# Shaping a minibinder against HxsD

The binder covers a long helical stretch at the C-terminal end of HxsD, a His-Xaa-Ser system protein from Vibrio, along with the short tail that follows. This surface mixes charged side chains with leucine, isoleucine and alanine, and a 78-residue minibinder lays two helices against it.

Target sequence: MDVNTSPLSFDAKIYSKDALLKASYDLAKYAVFSISMKGSDLLVSIELSSPSTNYHQLCNEFRTVVNDHELRLTIDQQTRAIKETIISAALSEAGVE

Starting binder: MEEKAKKAFEKAFEEFLKEVKKAIKEVKEVIKAAREKGEDVSEELEKALKKYLREKVTKAFDKFEEELVKIYKELLKN

Structure prediction before any mutation:
């Protein structure tokens, strides 16, 4: 039983498809999330899996999870070079490089 | 507030380094044990040790990144 409402809109210059996909996966038991693009906006259509799920609450949770994934992607991107350097140094120190 | 975040970062990084040093020591002990038996470290053992160490350091770094996320979220609240 689906509740069809207006899709959520995310500015594609600010939000990434990767964060939307991760959030969609995290909340997949509550709804099917369909991501599309229209102009400079990423649109997310939500089809609830259960009529007992509060649509408004799910939308708020989805936005929160998206922002969390954006933060995590930013931090991961900023630390990736350091991570690889430390791995390489550890291999060398242990004598297995 | 910035001082609190700096101390949290330093603590998280120190814990990360402790995990890395522990993993390095474990690998060195395996190598030492092999050499005490009069054997060179085989290509298979070396490959397994590389994989183990890379996995351990990666896991420790992922935990450190989780602490960075917490620190950043705390800074945004204040």

All structures and binding changes here are computed predictions, not experimental observations. Each variant makes substitutions in the working design, the best binder so far, and is compared with it.

## 1. What does K50->L/V57->N do?

Prediction: The variant is far less likely to bind, by the model. In the binder's second helix, K50 lies against target L91 and V96, and V57 against target I87. The variant has no reliable pose, so its contacts cannot be read. A polar asparagine facing isoleucine is a plausible cost, but the lost lysine may also matter.

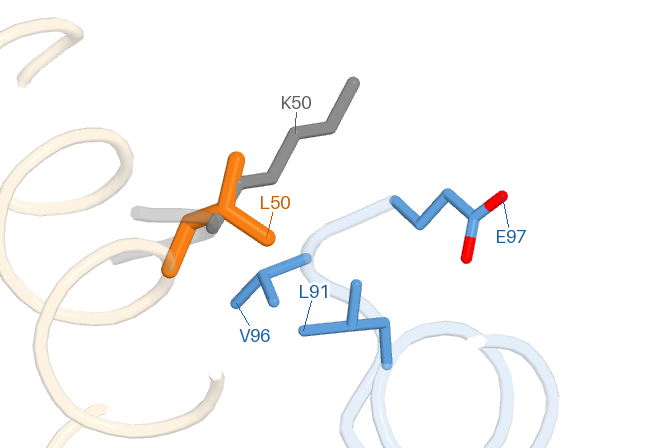
Binder K50->L near target L91, V96 and E97, with the old side chain gray, the new one orange and target residues blue. Here and below, any dashes link polar atoms that lie close in one sampled model; the text counts only contacts that most of the models share.

## 2. How does L49->G/E66->S fare?

Prediction: This second-helix pair is predicted to be very harmful. Glycine gives up most of L49's contact with target V96, although binder I31 now meets that valine. Serine cannot reproduce E66's salt bridge to target R72, and binder T58 and V69 lose contacts with target K83 and I75. Glycine may also loosen the helix.

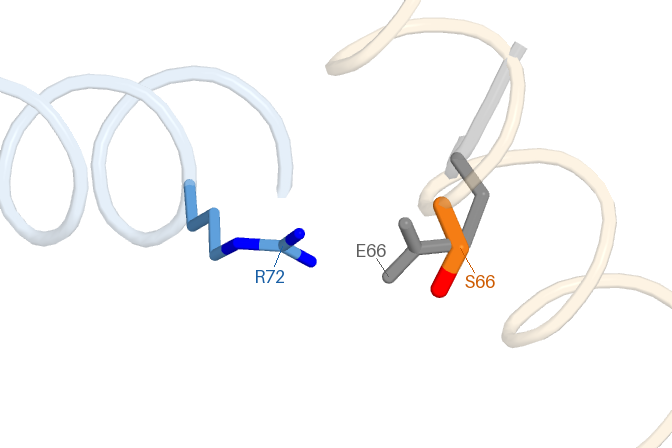
Binder E66->S beside target R72.

## 3. What comes of K28->R/E66->L?

Prediction: By the model, this variant is less likely to bind. In the first helix, arginine keeps K28's salt bridge to target E93 and adds a hydrogen bond to its backbone. Leucine at 66 hardly reaches target R72 and cannot pair with its charge, which seems the likelier cause.

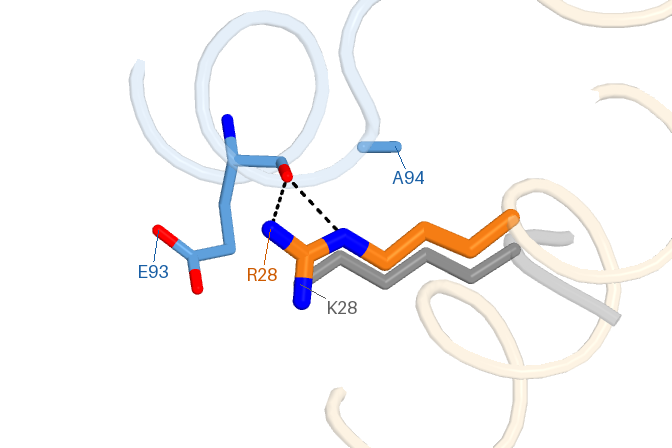
Binder K28->R with target E93 and A94.

## 4. What is the effect of I31->K/F61->H?

Prediction: The pair is predicted to be helpful, and it enters the working design. First-helix I31 only grazes the target, whereas lysine hydrogen-bonds to the backbone of target A94 and G95. An amine suits a helix end, where carbonyls lack their usual partners.

In the second helix, F61 rests on target T79, K83 and I86. Histidine keeps K83, leaves I86 and hydrogen-bonds to T79, while binder V20 picks up I86. Either substitution could drive the gain, which comes despite losing salt bridges from binder R54 to target E84 and binder D62 to target K83.

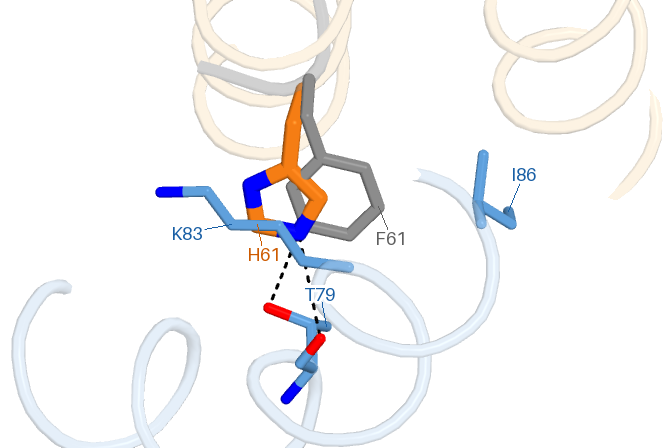
Binder F61->H with target T79, K83 and I86.

## 5. What happens with F16->L/E65->Q?

Prediction: The model rates this variant more likely to bind, so both substitutions carry forward. Leucine preserves the first-helix contact that F16 makes with target I86. Second-helix E65 puts a negative charge beside target D76. Neutral glutamine hydrogen-bonds to that aspartate while keeping the bond to target T79 and the contact with I75. Relieving the repulsion is a reasonable explanation, though leucine may contribute.

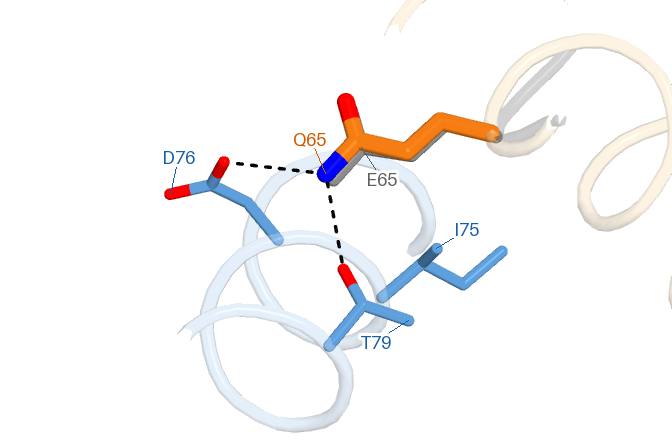
Binder E65->Q with target I75, D76 and T79.

## 6. How does I24->K/Q65->I compare?

Prediction: These substitutions are predicted to be harmful. First-helix I24 sits against target A90, E93 and A94; lysine gains a salt bridge to E93 but leaves A94. Isoleucine at 65 touches target R72, I75 and D76, yet cannot form glutamine's hydrogen bonds to D76 and T79. The new contacts apparently do not repay the losses.

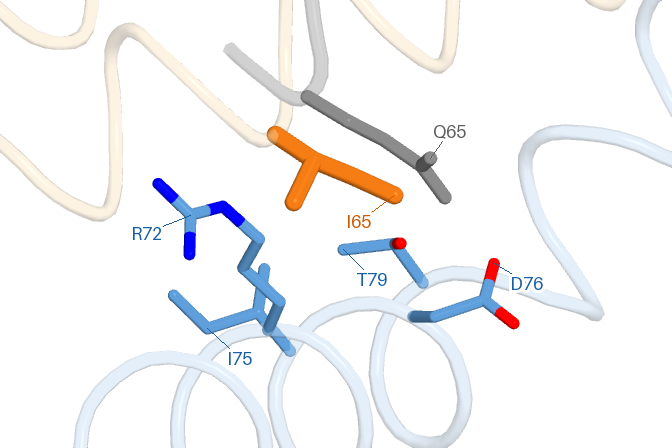
Binder Q65->I with target R72, I75, D76 and T79.

## 7. What follows from E46->N/Y72->I?

Prediction: The pair is predicted to be harmless, with no clear gain, and is not kept. In the second helix, asparagine retains E46's contact with target V96. Isoleucine covers target L71 and I75 as Y72 does, without the hydrogen bond to Q78. Binder K50 also loses its bond to the backbone of target E97, so both bonds seem dispensable.

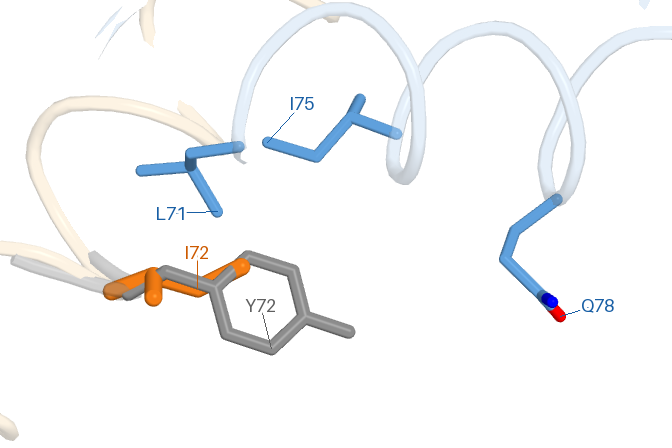
Binder Y72->I with target L71, I75 and Q78.

## 8. What does A33->E/R54->T bring?

Prediction: The variant is about as likely to bind, by the model, and the working design stays. First-helix position 33 has no lasting target contact with either residue. Second-helix R54 lies along target I87 and L91, while the shorter threonine reaches only I87. Neither arginine's length nor its charge appears essential.

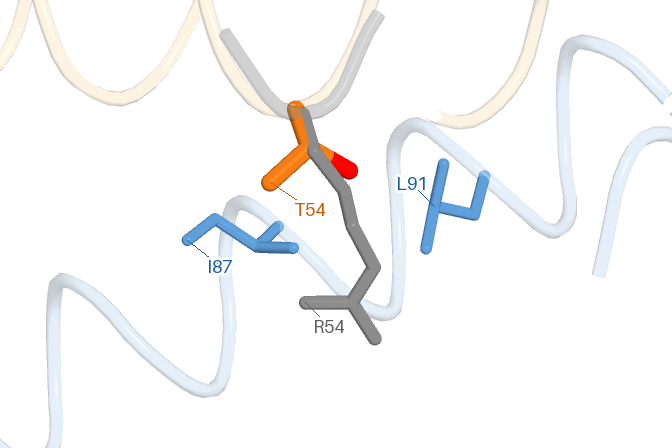
Binder R54->T with target I87 and L91.

## 9. How does K28->R/E66->G turn out?

Prediction: The model finds the combination harmful. Arginine again keeps the salt bridge to target E93 and bonds to its backbone, though it leaves A94. Glycine at 66 forfeits the salt bridge to target R72. That loss is common to serine, leucine and glycine here, suggesting the acid matters, although each comes with a second substitution.

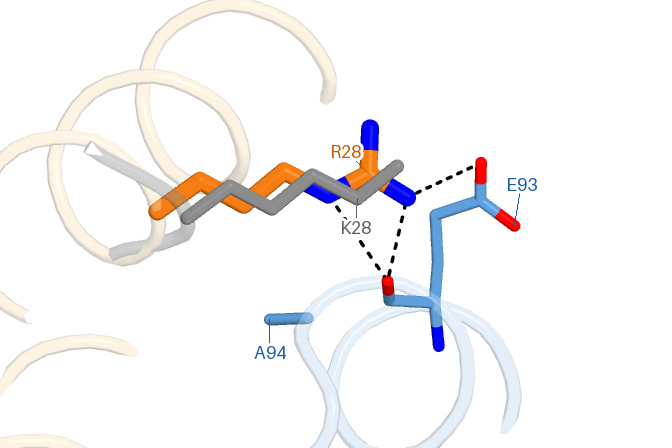
Binder K28->R next to target E93 and A94.

## 10. What is the result of M1->P/I24->V?

Prediction: Harmless is the model's verdict, and the working design is unchanged. The binder's first residue, in a loop, makes no persistent target contact as methionine or proline. Valine at 24 is one carbon smaller than isoleucine but still meets target A90, E93 and A94, so a compact branched side chain seems sufficient.

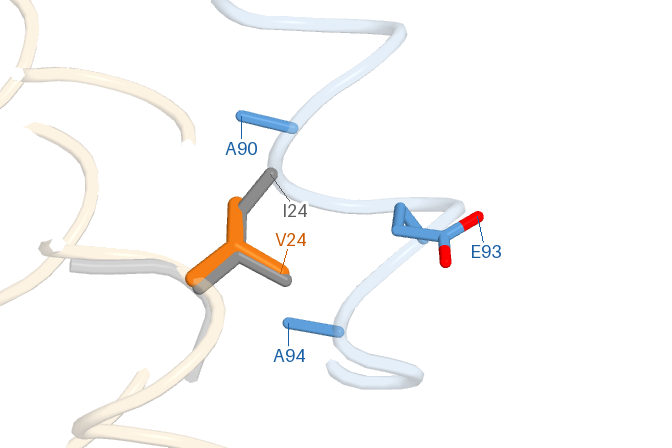
Binder I24->V with target A90, E93 and A94.

## 11. What about I24->V/E46->N?

Prediction: Binding is about equally likely, by the model, and neither substitution is adopted. Valine again holds the three target contacts of I24, and asparagine still touches target V96. Since valine offers no charge to pair with, binder position 46 plausibly has little need of an acid.

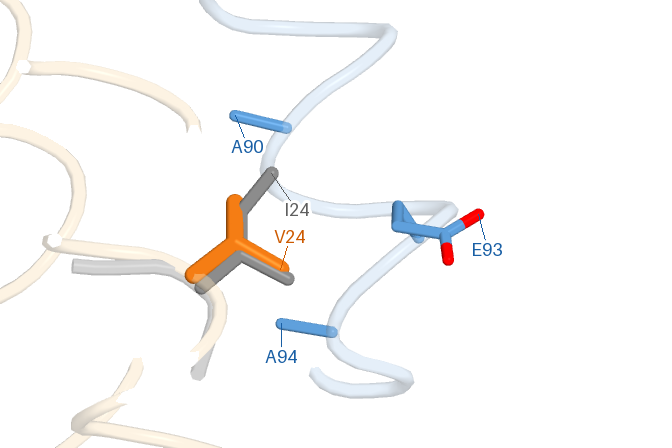
Binder I24->V against target A90, E93 and A94.

## 12. What does Q65->D/Y72->L change?

Prediction: The change is predicted to be strongly harmful. Aspartate keeps the hydrogen bond to target T79, but replaces glutamine's bond to D76 with a meeting of two negative charges. Leucine at 72 retains target I75 while losing L71 and Q78. Repulsion probably contributes, and so may the loss of L71, which isoleucine preserves in variant 7.

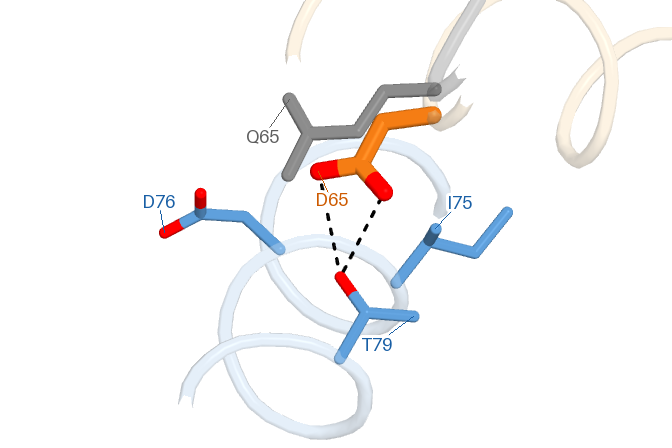
Binder Q65->D with target I75, D76 and T79.

## 13. How does V57->M/V69->E perform?

Prediction: This variant is less likely to bind, by the model. Methionine keeps V57's contact with target I87 and extends to A90. Second-helix V69 rests on target R72 and I75. Glutamate leaves I75 and forms a salt bridge with R72, but sits near acidic target D68, and binder E66 loses its own bridge to R72. The new acid may therefore just swap one bridge for another while adding repulsion.

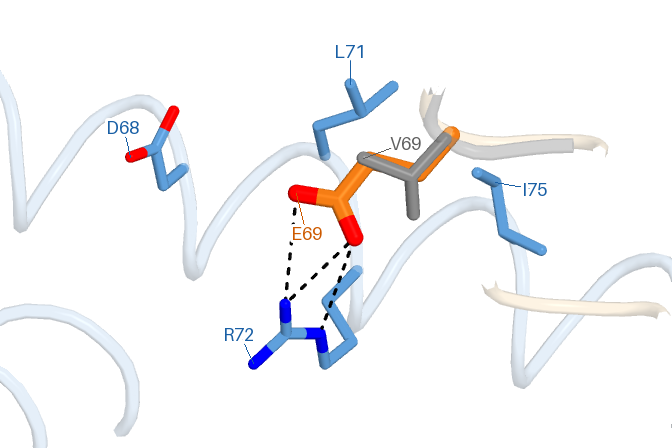
Binder V69->E with target D68, L71, R72 and I75.

## 14. Where does H61->Q/L68->G lead?

Prediction: It leaves the binder much less likely to bind, by the model. Glutamine gives up H61's contacts with target T79 and bonds to the backbone of K83 instead. Glycine removes second-helix L68's contact with target I75 and may weaken the helix. Binder L16 and V20 also part from target I86, suggesting disruption beyond the two substituted sites.

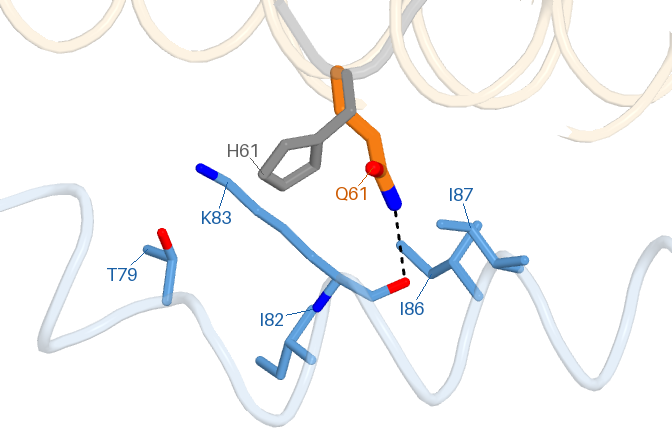
Binder H61->Q with target T79, I82, K83, I86 and I87.

## 15. What is the outcome of I24->M/Q65->H?

Prediction: The model expects this pair to be very harmful. Methionine at 24 keeps target A90 and E93 but, like lysine, misses A94. Histidine at 65 bonds to the backbone of target R72 and touches I75 and D76, but drops glutamine's hydrogen bonds to D76 and T79. A rigid ring may be unable to serve both partners, though the two substitutions' effects cannot be separated.

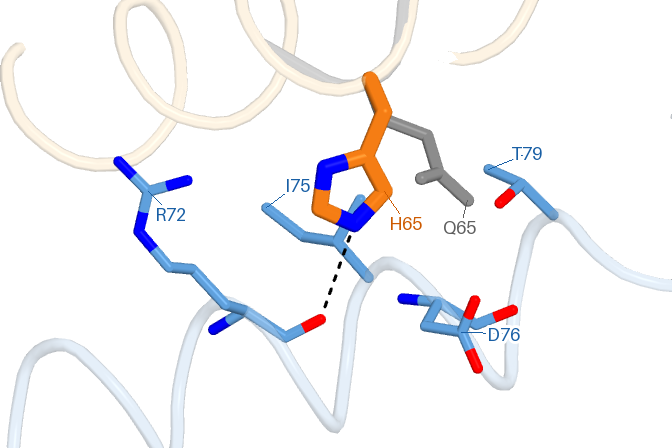
Binder Q65->H with target R72, I75, D76 and T79.

## 16. What does V57->L/F64->Y do?

Prediction: Both together are predicted to be harmless, without earning a place in the working design. Leucine keeps V57's contact with target I87, although binder T58 loses touch with target K83. Second-helix position 64 only brushes target T79 as either phenylalanine or tyrosine, so the added hydroxyl finds no evident use.

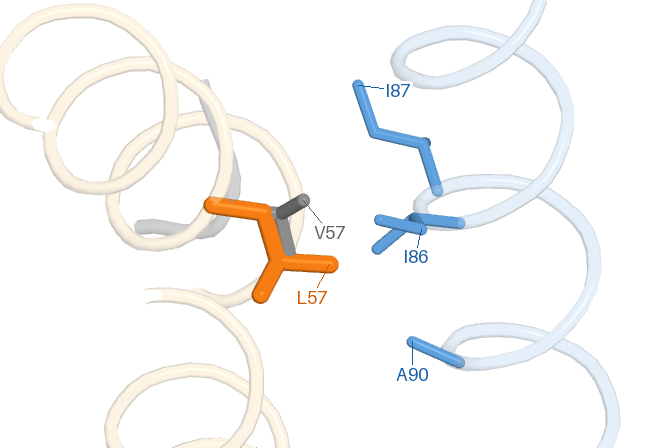
Binder V57->L with target I86, I87 and A90.

## Which design comes out on top?

The best design is variant 5, carrying F16->L/I31->K/F61->H/E65->Q. It is far more likely to bind than the starting binder, by the model, and its predicted interface is confident.

Final binder: MEEKAKKAFEKAFEELLKEVKKAIKEVKEVKKAAREKGEDVSEELEKALKKYLREKVTKAHDKFQEELVKIYKELLKN

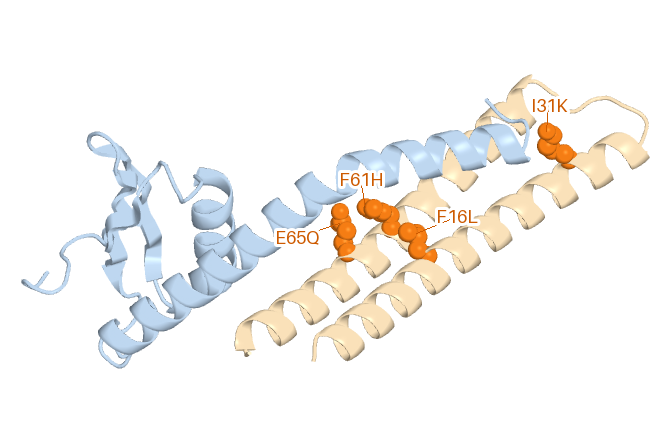
The final complex, with the target pale blue, the binder pale orange and the side chains that differ from the start as orange spheres.

## What does this target want from a binder?

The predictions favor nonpolar cover along the target helix: binder L16 and V20 on target I86, isoleucine or valine at 24 on A90 and A94, L53 on A90 and L91, and valine or leucine at 57 on I87. Binder L68 and V69 cover target I75, and tyrosine or isoleucine at 72 spans L71 and I75.

Among polar contacts, they favor a neutral amide at binder 65 bonding to target D76 and T79, histidine at 61 facing T79, and lysine at 31 meeting the backbone of A94 and G95. Binder E66, K28 and K73 supply salt bridges to target R72, E93 and D68. Binder positions 1, 33, 46, 54 and 64 tolerate the replacements tried.

Because substitutions come in pairs, individual effects remain inferences. The predictions weigh against acids at binder 65 or 69, losing the acid at 66, long side chains at 24, asparagine at 57, and glycine in place of a side chain that contacts the target.